# Nanobody substitutions against an Activator of Hsp90 ATPase homologue 1/2-like C-terminal domain-containing protein

The bacterial target's sequence: MAKKLLTYEIDINASPEKVWHTMLDKETYEQWTAVFSAGSTYEGSWEEGAEIHFFDPDKSGMKAEIAENRLHEYISIKHLSMLQNGESVTGDEEWFPSYENYTFTKENDGTHLLVELEIPEEWAEMFDDMWPKGLQKVKELAES

The starting nanobody, numbered sequentially along its chain: EVQLVESGGGLVQAGGSLRLSCVASGINVGNETFAWYRQPPGNERDWVATIYQDKTFYADSVKGRFTVSRDNAKNTLYLQMNSLEPEDTATYYCWDMFLMIWGQGTLVTVSS

All structures and binding outcomes here are computed predictions, not measurements.

## Tyr52 to Val and Leu99 to Phe

What happens when the binder takes Tyr52 to Val in CDR2 and Leu99 to Phe in CDR3?

The candidate scores below the starting design. One side chain shrinks and the other becomes aromatic, but neither design has a reliably modelled pose, so contacts cannot explain the drop.

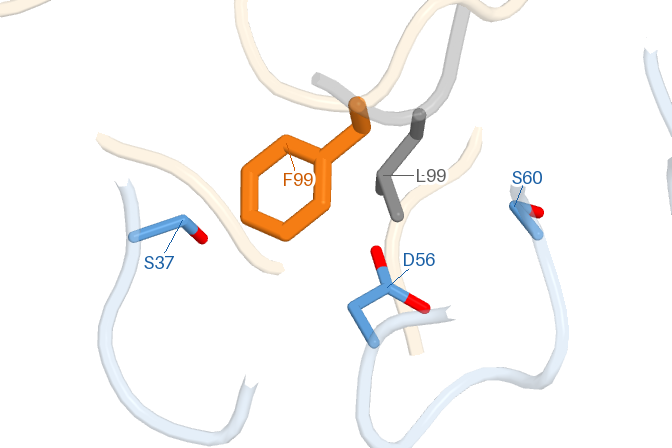
Leu99 to Phe near target Ser37, Asp56 and Ser60, with the old side chain gray, the new one orange and target residues blue. Each close-up shows one of several predicted models, with close polar atoms joined by dashes; some don't hold up in repeat predictions, and the text doesn't count them.

## Gly26 to Ala

How does Gly26 to Ala, in the binder's CDR1, affect the starting design?

It is predicted to be harmless but no help. Alanine adds a methyl group, yet makes no lasting contact with the target. The starting design stays.

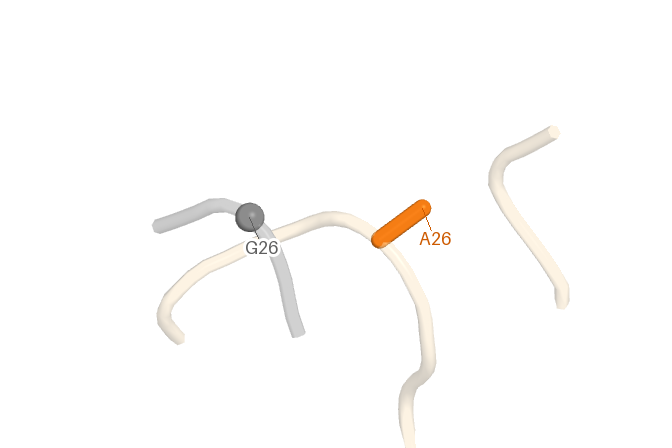
Gly26 to Ala, with no target residue near enough to draw.

## Leu99 to Lys

What does Leu99 to Lys do in CDR3?

This substitution is predicted to improve binding, and the candidate becomes the best design so far. Where the leucine design had no dependable pose, Lys99 lies against the target's Asp56 and forms a salt bridge with it. A positive charge plausibly suits this loop, which also carries Asp58.

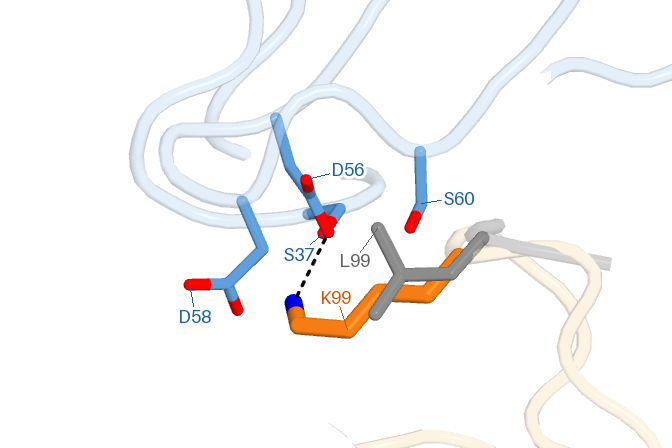
Leu99 to Lys beside target Ser37, Asp56, Asp58 and Ser60.

## Tyr52 to Trp and Phe98 to Tyr

How does the binder fare with Tyr52 to Trp and Phe98 to Tyr?

It scores far below the best design so far. Tyr52 had rested on the target's helical Met126, Asp129 and Met130, hydrogen bonding to Asp129, while Phe98 met target Phe36, Ser37, Phe127 and Met130. The candidate has no reliable pose. Extra bulk at 52 or a hydroxyl in the greasy patch at 98 could be responsible.

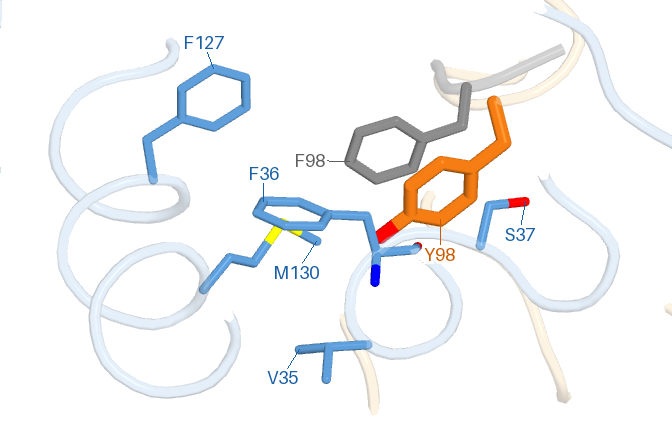
Phe98 to Tyr, overlaid on the earlier pose near target Phe36, Phe127 and Met130.

## Tyr52 to Trp

What comes of Tyr52 to Trp alone?

The candidate is predicted to bind more weakly than the best design so far. Trp52 keeps target Asp129 and Met130, reaches Val35 and Lys133, and hydrogen bonds to the Val35 backbone. However, it gives up Met126 and the hydrogen bond to Asp129, suggesting that the larger ring sits less well in this setting. The milder drop implies that Phe98 to Tyr added to the previous loss.

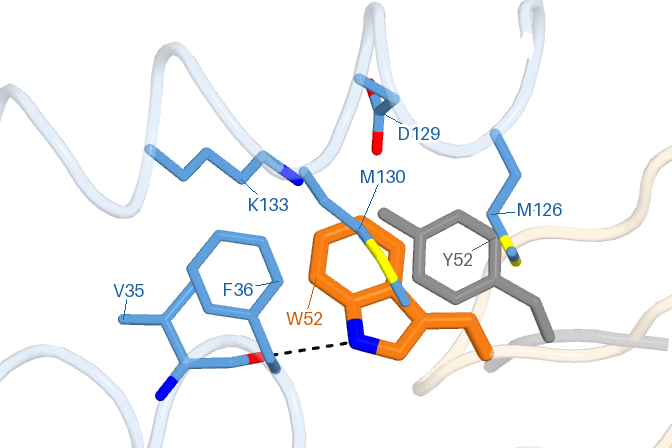
Tyr52 to Trp among target Val35, Met126, Asp129, Met130 and Lys133.

## Phe57 to Thr and Phe98 to Leu

What follows from Phe57 to Thr in CDR2 with Phe98 to Leu in CDR3?

Predicted binding is about the same, and neither is kept. Binder residue 57 retains target Glu125 but loses Met126. Leu98 leaves the patch around target Phe127 and only grazes Asp56, Gly61, Met82 and Leu83. The pose shifts, and the binder's Gln53 gains a hydrogen bond to the target's Val35 backbone, perhaps offsetting some lost packing.

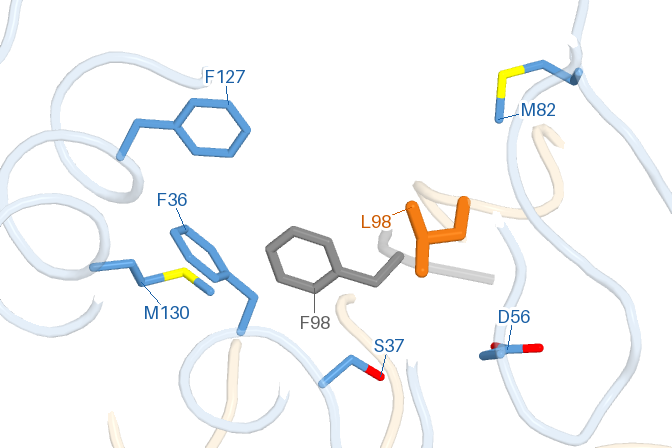
Phe98 to Leu with target Phe36, Asp56, Met82, Phe127 and Met130.

## Lys55 to Arg and Met100 to Gln

What is the effect of Lys55 to Arg in CDR2 and Met100 to Gln in CDR3?

The pair is computed to be unfavorable, leaving no trustworthy pose. Lys55 had formed a salt bridge with target Asp129. Met100 had lain against target Gly61, Met62 and Met82, its backbone hydrogen bonded to Gln84. Arginine preserves the charge, whereas polar glutamine may be a poor partner for those methionines.

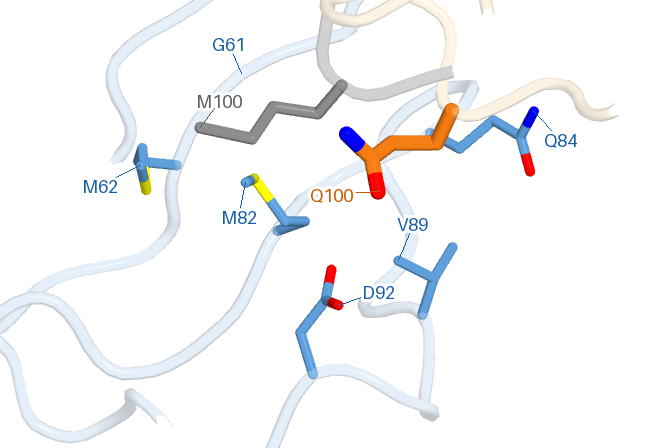
Met100 to Gln near target Gly61, Met62, Met82 and Gln84.

## Lys99 to Leu and Met100 to Phe

How do the adjacent substitutions Lys99 to Leu and Met100 to Phe compare with the best design so far?

They score about level with it and are not adopted. Leu99 touches target Ser60 in place of the salt bridge to Asp56. Phe100 keeps target Met62 and Met82 and adds the target's Trp95, though the backbone bond to Gln84 goes. Aromatic packing may compensate for the lost polar contacts.

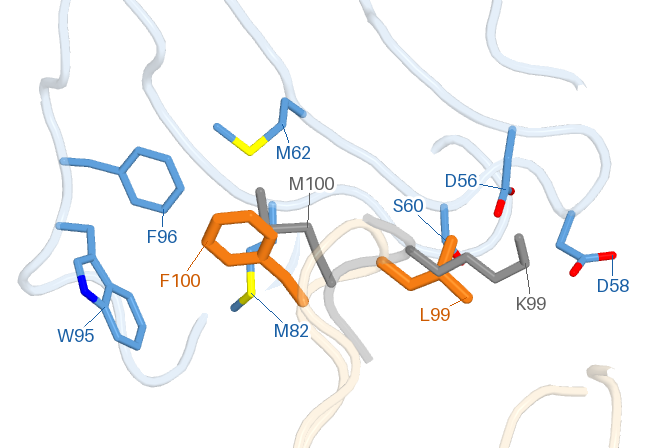
Lys99 to Leu and Met100 to Phe with target Asp56, Ser60, Met62, Met82 and Trp95.

## Tyr52 to Arg and Phe98 to Trp

What happens with Tyr52 to Arg alongside Phe98 to Trp?

The candidate is predicted to bind much more weakly, and its pose is uncertain. Arginine puts a charge where tyrosine lay across target Met126 and Met130, while tryptophan enlarges the ring that met target Phe127. This pairing cannot separate their effects.

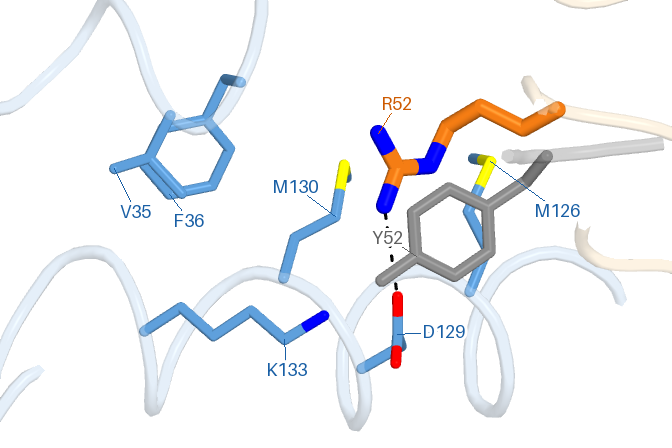
Tyr52 to Arg near target Met126, Asp129, Met130 and Lys133.

## Tyr52 to Met and Gln53 to Asn

How does CDR2 respond to Tyr52 to Met with Gln53 to Asn?

Together they are predicted to impair binding severely, and no dependable pose emerges. Gln53 had only brushed target Asp129 and Lys133, whereas Tyr52 both packed and hydrogen bonded on that helix. Replacing its ring with a flexible chain is the likelier cause, though neither substitution is tested alone.

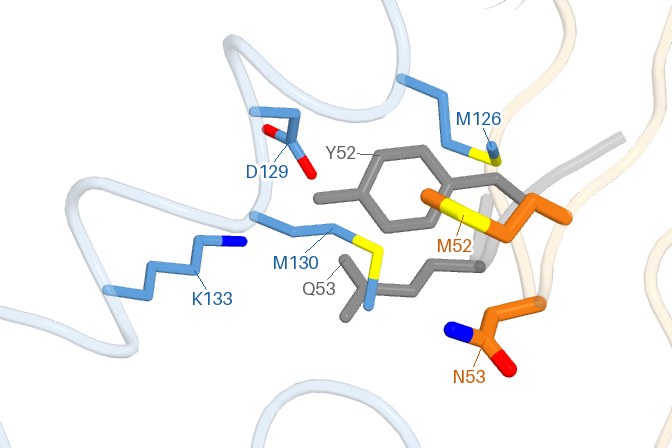
Tyr52 to Met and Gln53 to Asn beside target Met126, Asp129, Met130 and Lys133.

## Ile27 to Val and Lys99 to Leu

What results from Ile27 to Val in CDR1 with Lys99 to Leu?

This candidate scores below the best design so far. Binder residue 27 has no stable target contact in either form. Leu99 again trades the salt bridge with target Asp56 for contact with Ser60, and the binder's Glu32 now approaches the like-charged Asp56. Losing the lysine probably accounts for the drop, with no Phe100 here to compensate.

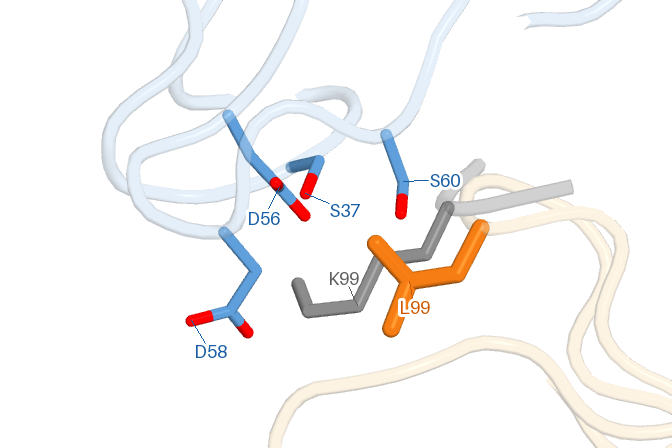
Lys99 to Leu near target Ser37, Asp56, Asp58 and Ser60.

## Lys55 to Arg

What does Lys55 to Arg do by itself?

It is computed to be neutral and is not kept. Like lysine, Arg55 forms a salt bridge with target Asp129 while sitting near the positive Lys133. The binder's Tyr52 loses its hydrogen bond to Asp129 at no evident net cost. This points to Met100 to Gln as the problem in the earlier pair.

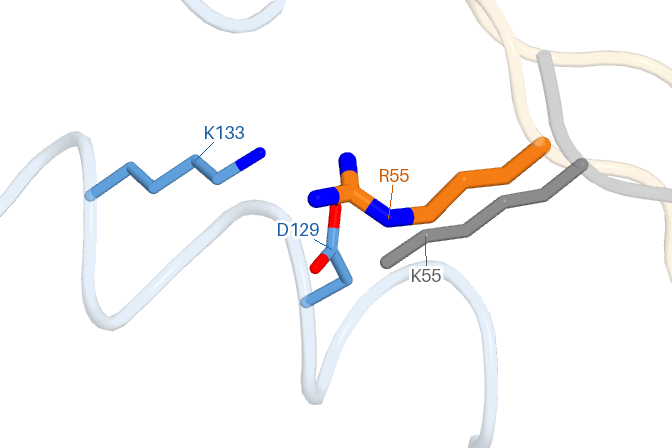
Lys55 to Arg with target Asp129 and Lys133.

## Phe98 to Trp and Met100 to Ala

How does CDR3 fare with Phe98 to Trp and Met100 to Ala?

The pair is predicted to be helpful and joins Lys99 in the best design so far. Trp98 holds target Phe127 and Met130 but leaves Phe36 and Ser37. Ala100 releases target Gly61 and Met62, keeping Met82 and the backbone bond to Gln84. Between them, Lys99 gains contact with target Asp58 and Ser60. A large ring paired with a small neighbor may seat the loop better, though neither earns the credit alone.

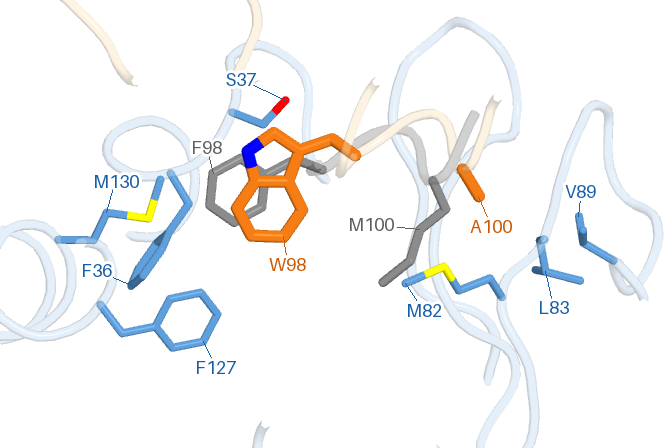
Phe98 to Trp and Met100 to Ala with target Phe36, Met82, Phe127 and Met130.

## Thr33 to Ile and Tyr52 to Asn

What changes with Thr33 to Ile in CDR1 and Tyr52 to Asn in CDR2?

Predicted binding hardly changes, so the best design so far stands. Asn52 only skims the target helix that tyrosine packed against, and the hydrogen bond to Asp129 disappears. Ile33 extends from target Met126 to Met130, possibly replacing some of that packing. The binder's Asp54 gains a salt bridge with target Lys133 but also nears the like-charged Asp129.

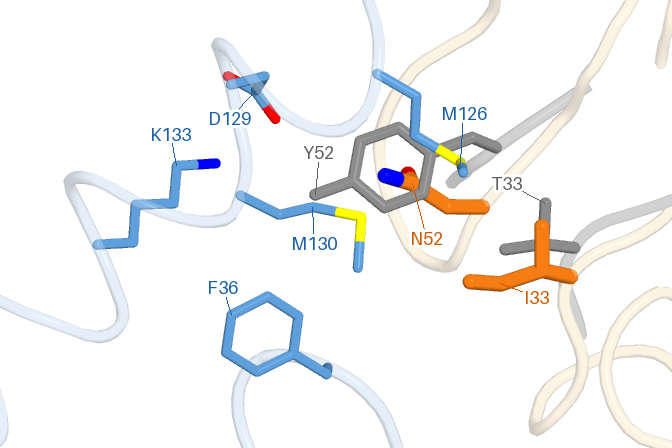
Thr33 to Ile and Tyr52 to Asn near target Met126, Asp129, Met130 and Lys133.

## Tyr52 to Trp and Phe57 to Tyr

What do Tyr52 to Trp and Phe57 to Tyr do together?

The candidate is predicted to bind more tightly, and both are kept. This time Trp52 covers target Met126 as well as Asp129 and Met130. It lacks tyrosine's hydrogen bond to Asp129, but Tyr57 supplies one while retaining target Glu125 and Met126. The binder's Lys63 also gains a salt bridge with Glu125. Tryptophan alone was predicted to be harmful earlier, so its fit probably depends on Tyr57, the altered CDR3, or both.

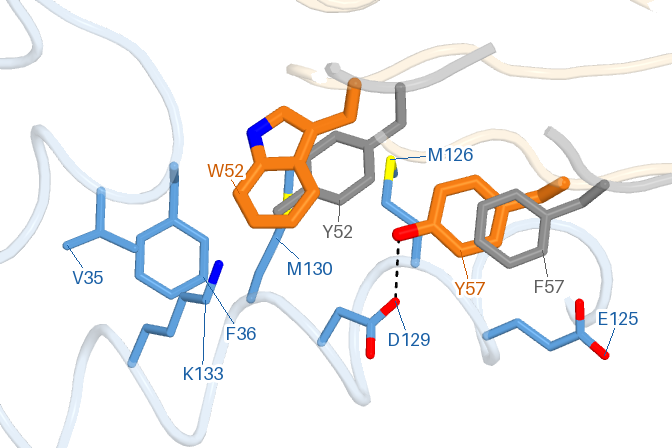
Tyr52 to Trp and Phe57 to Tyr with target Glu125, Met126, Asp129 and Met130.

## The final design and what the target favors

Which design comes out best?

The last candidate does, scoring far above the start with a confidently modelled interface. It carries Tyr52 to Trp, Phe57 to Tyr, Phe98 to Trp, Leu99 to Lys and Met100 to Ala.

Its sequence: EVQLVESGGGLVQAGGSLRLSCVASGINVGNETFAWYRQPPGNERDWVATIWQDKTYYADSVKGRFTVSRDNAKNTLYLQMNSLEPEDTATYYCWDMWKAIWGQGTLVTVSS

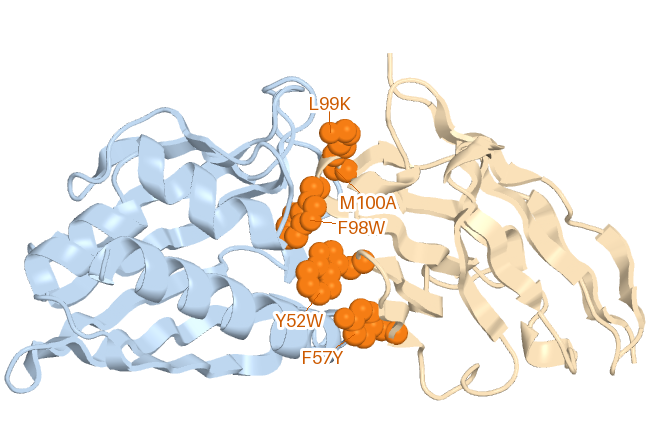
The final complex, with the target pale blue, the binder pale orange and side chains that differ from the start as orange spheres.

What does this target want from a binder?

The predictions favor a positive side chain at binder position 99, facing target Asp56 and Asp58. Leu99 to Lys is the only substitution predicted to help in isolation. Beside it, they favor an aromatic ring at 98 against target Phe127 and a nonpolar residue at 100 against Met82, with Trp98 and Ala100 the best pairing tried.

Along the target helix, they favor covering Met126 and Met130 while offering Asp129 a hydrogen bond, as binder Trp52 and Tyr57 do together. The binder's unchanged Trp95 and Met97 pack against target Trp123, and its framework Tyr37, Trp47 and Lys63 engage target Glu122 and Glu125.

The predictions argue against glutamine at 100, removing Lys99 without compensation, and changing 52 without support from nearby residues. Tyrosine at 98 and valine, arginine or methionine at 52 also look unpromising, although each appears only in combination.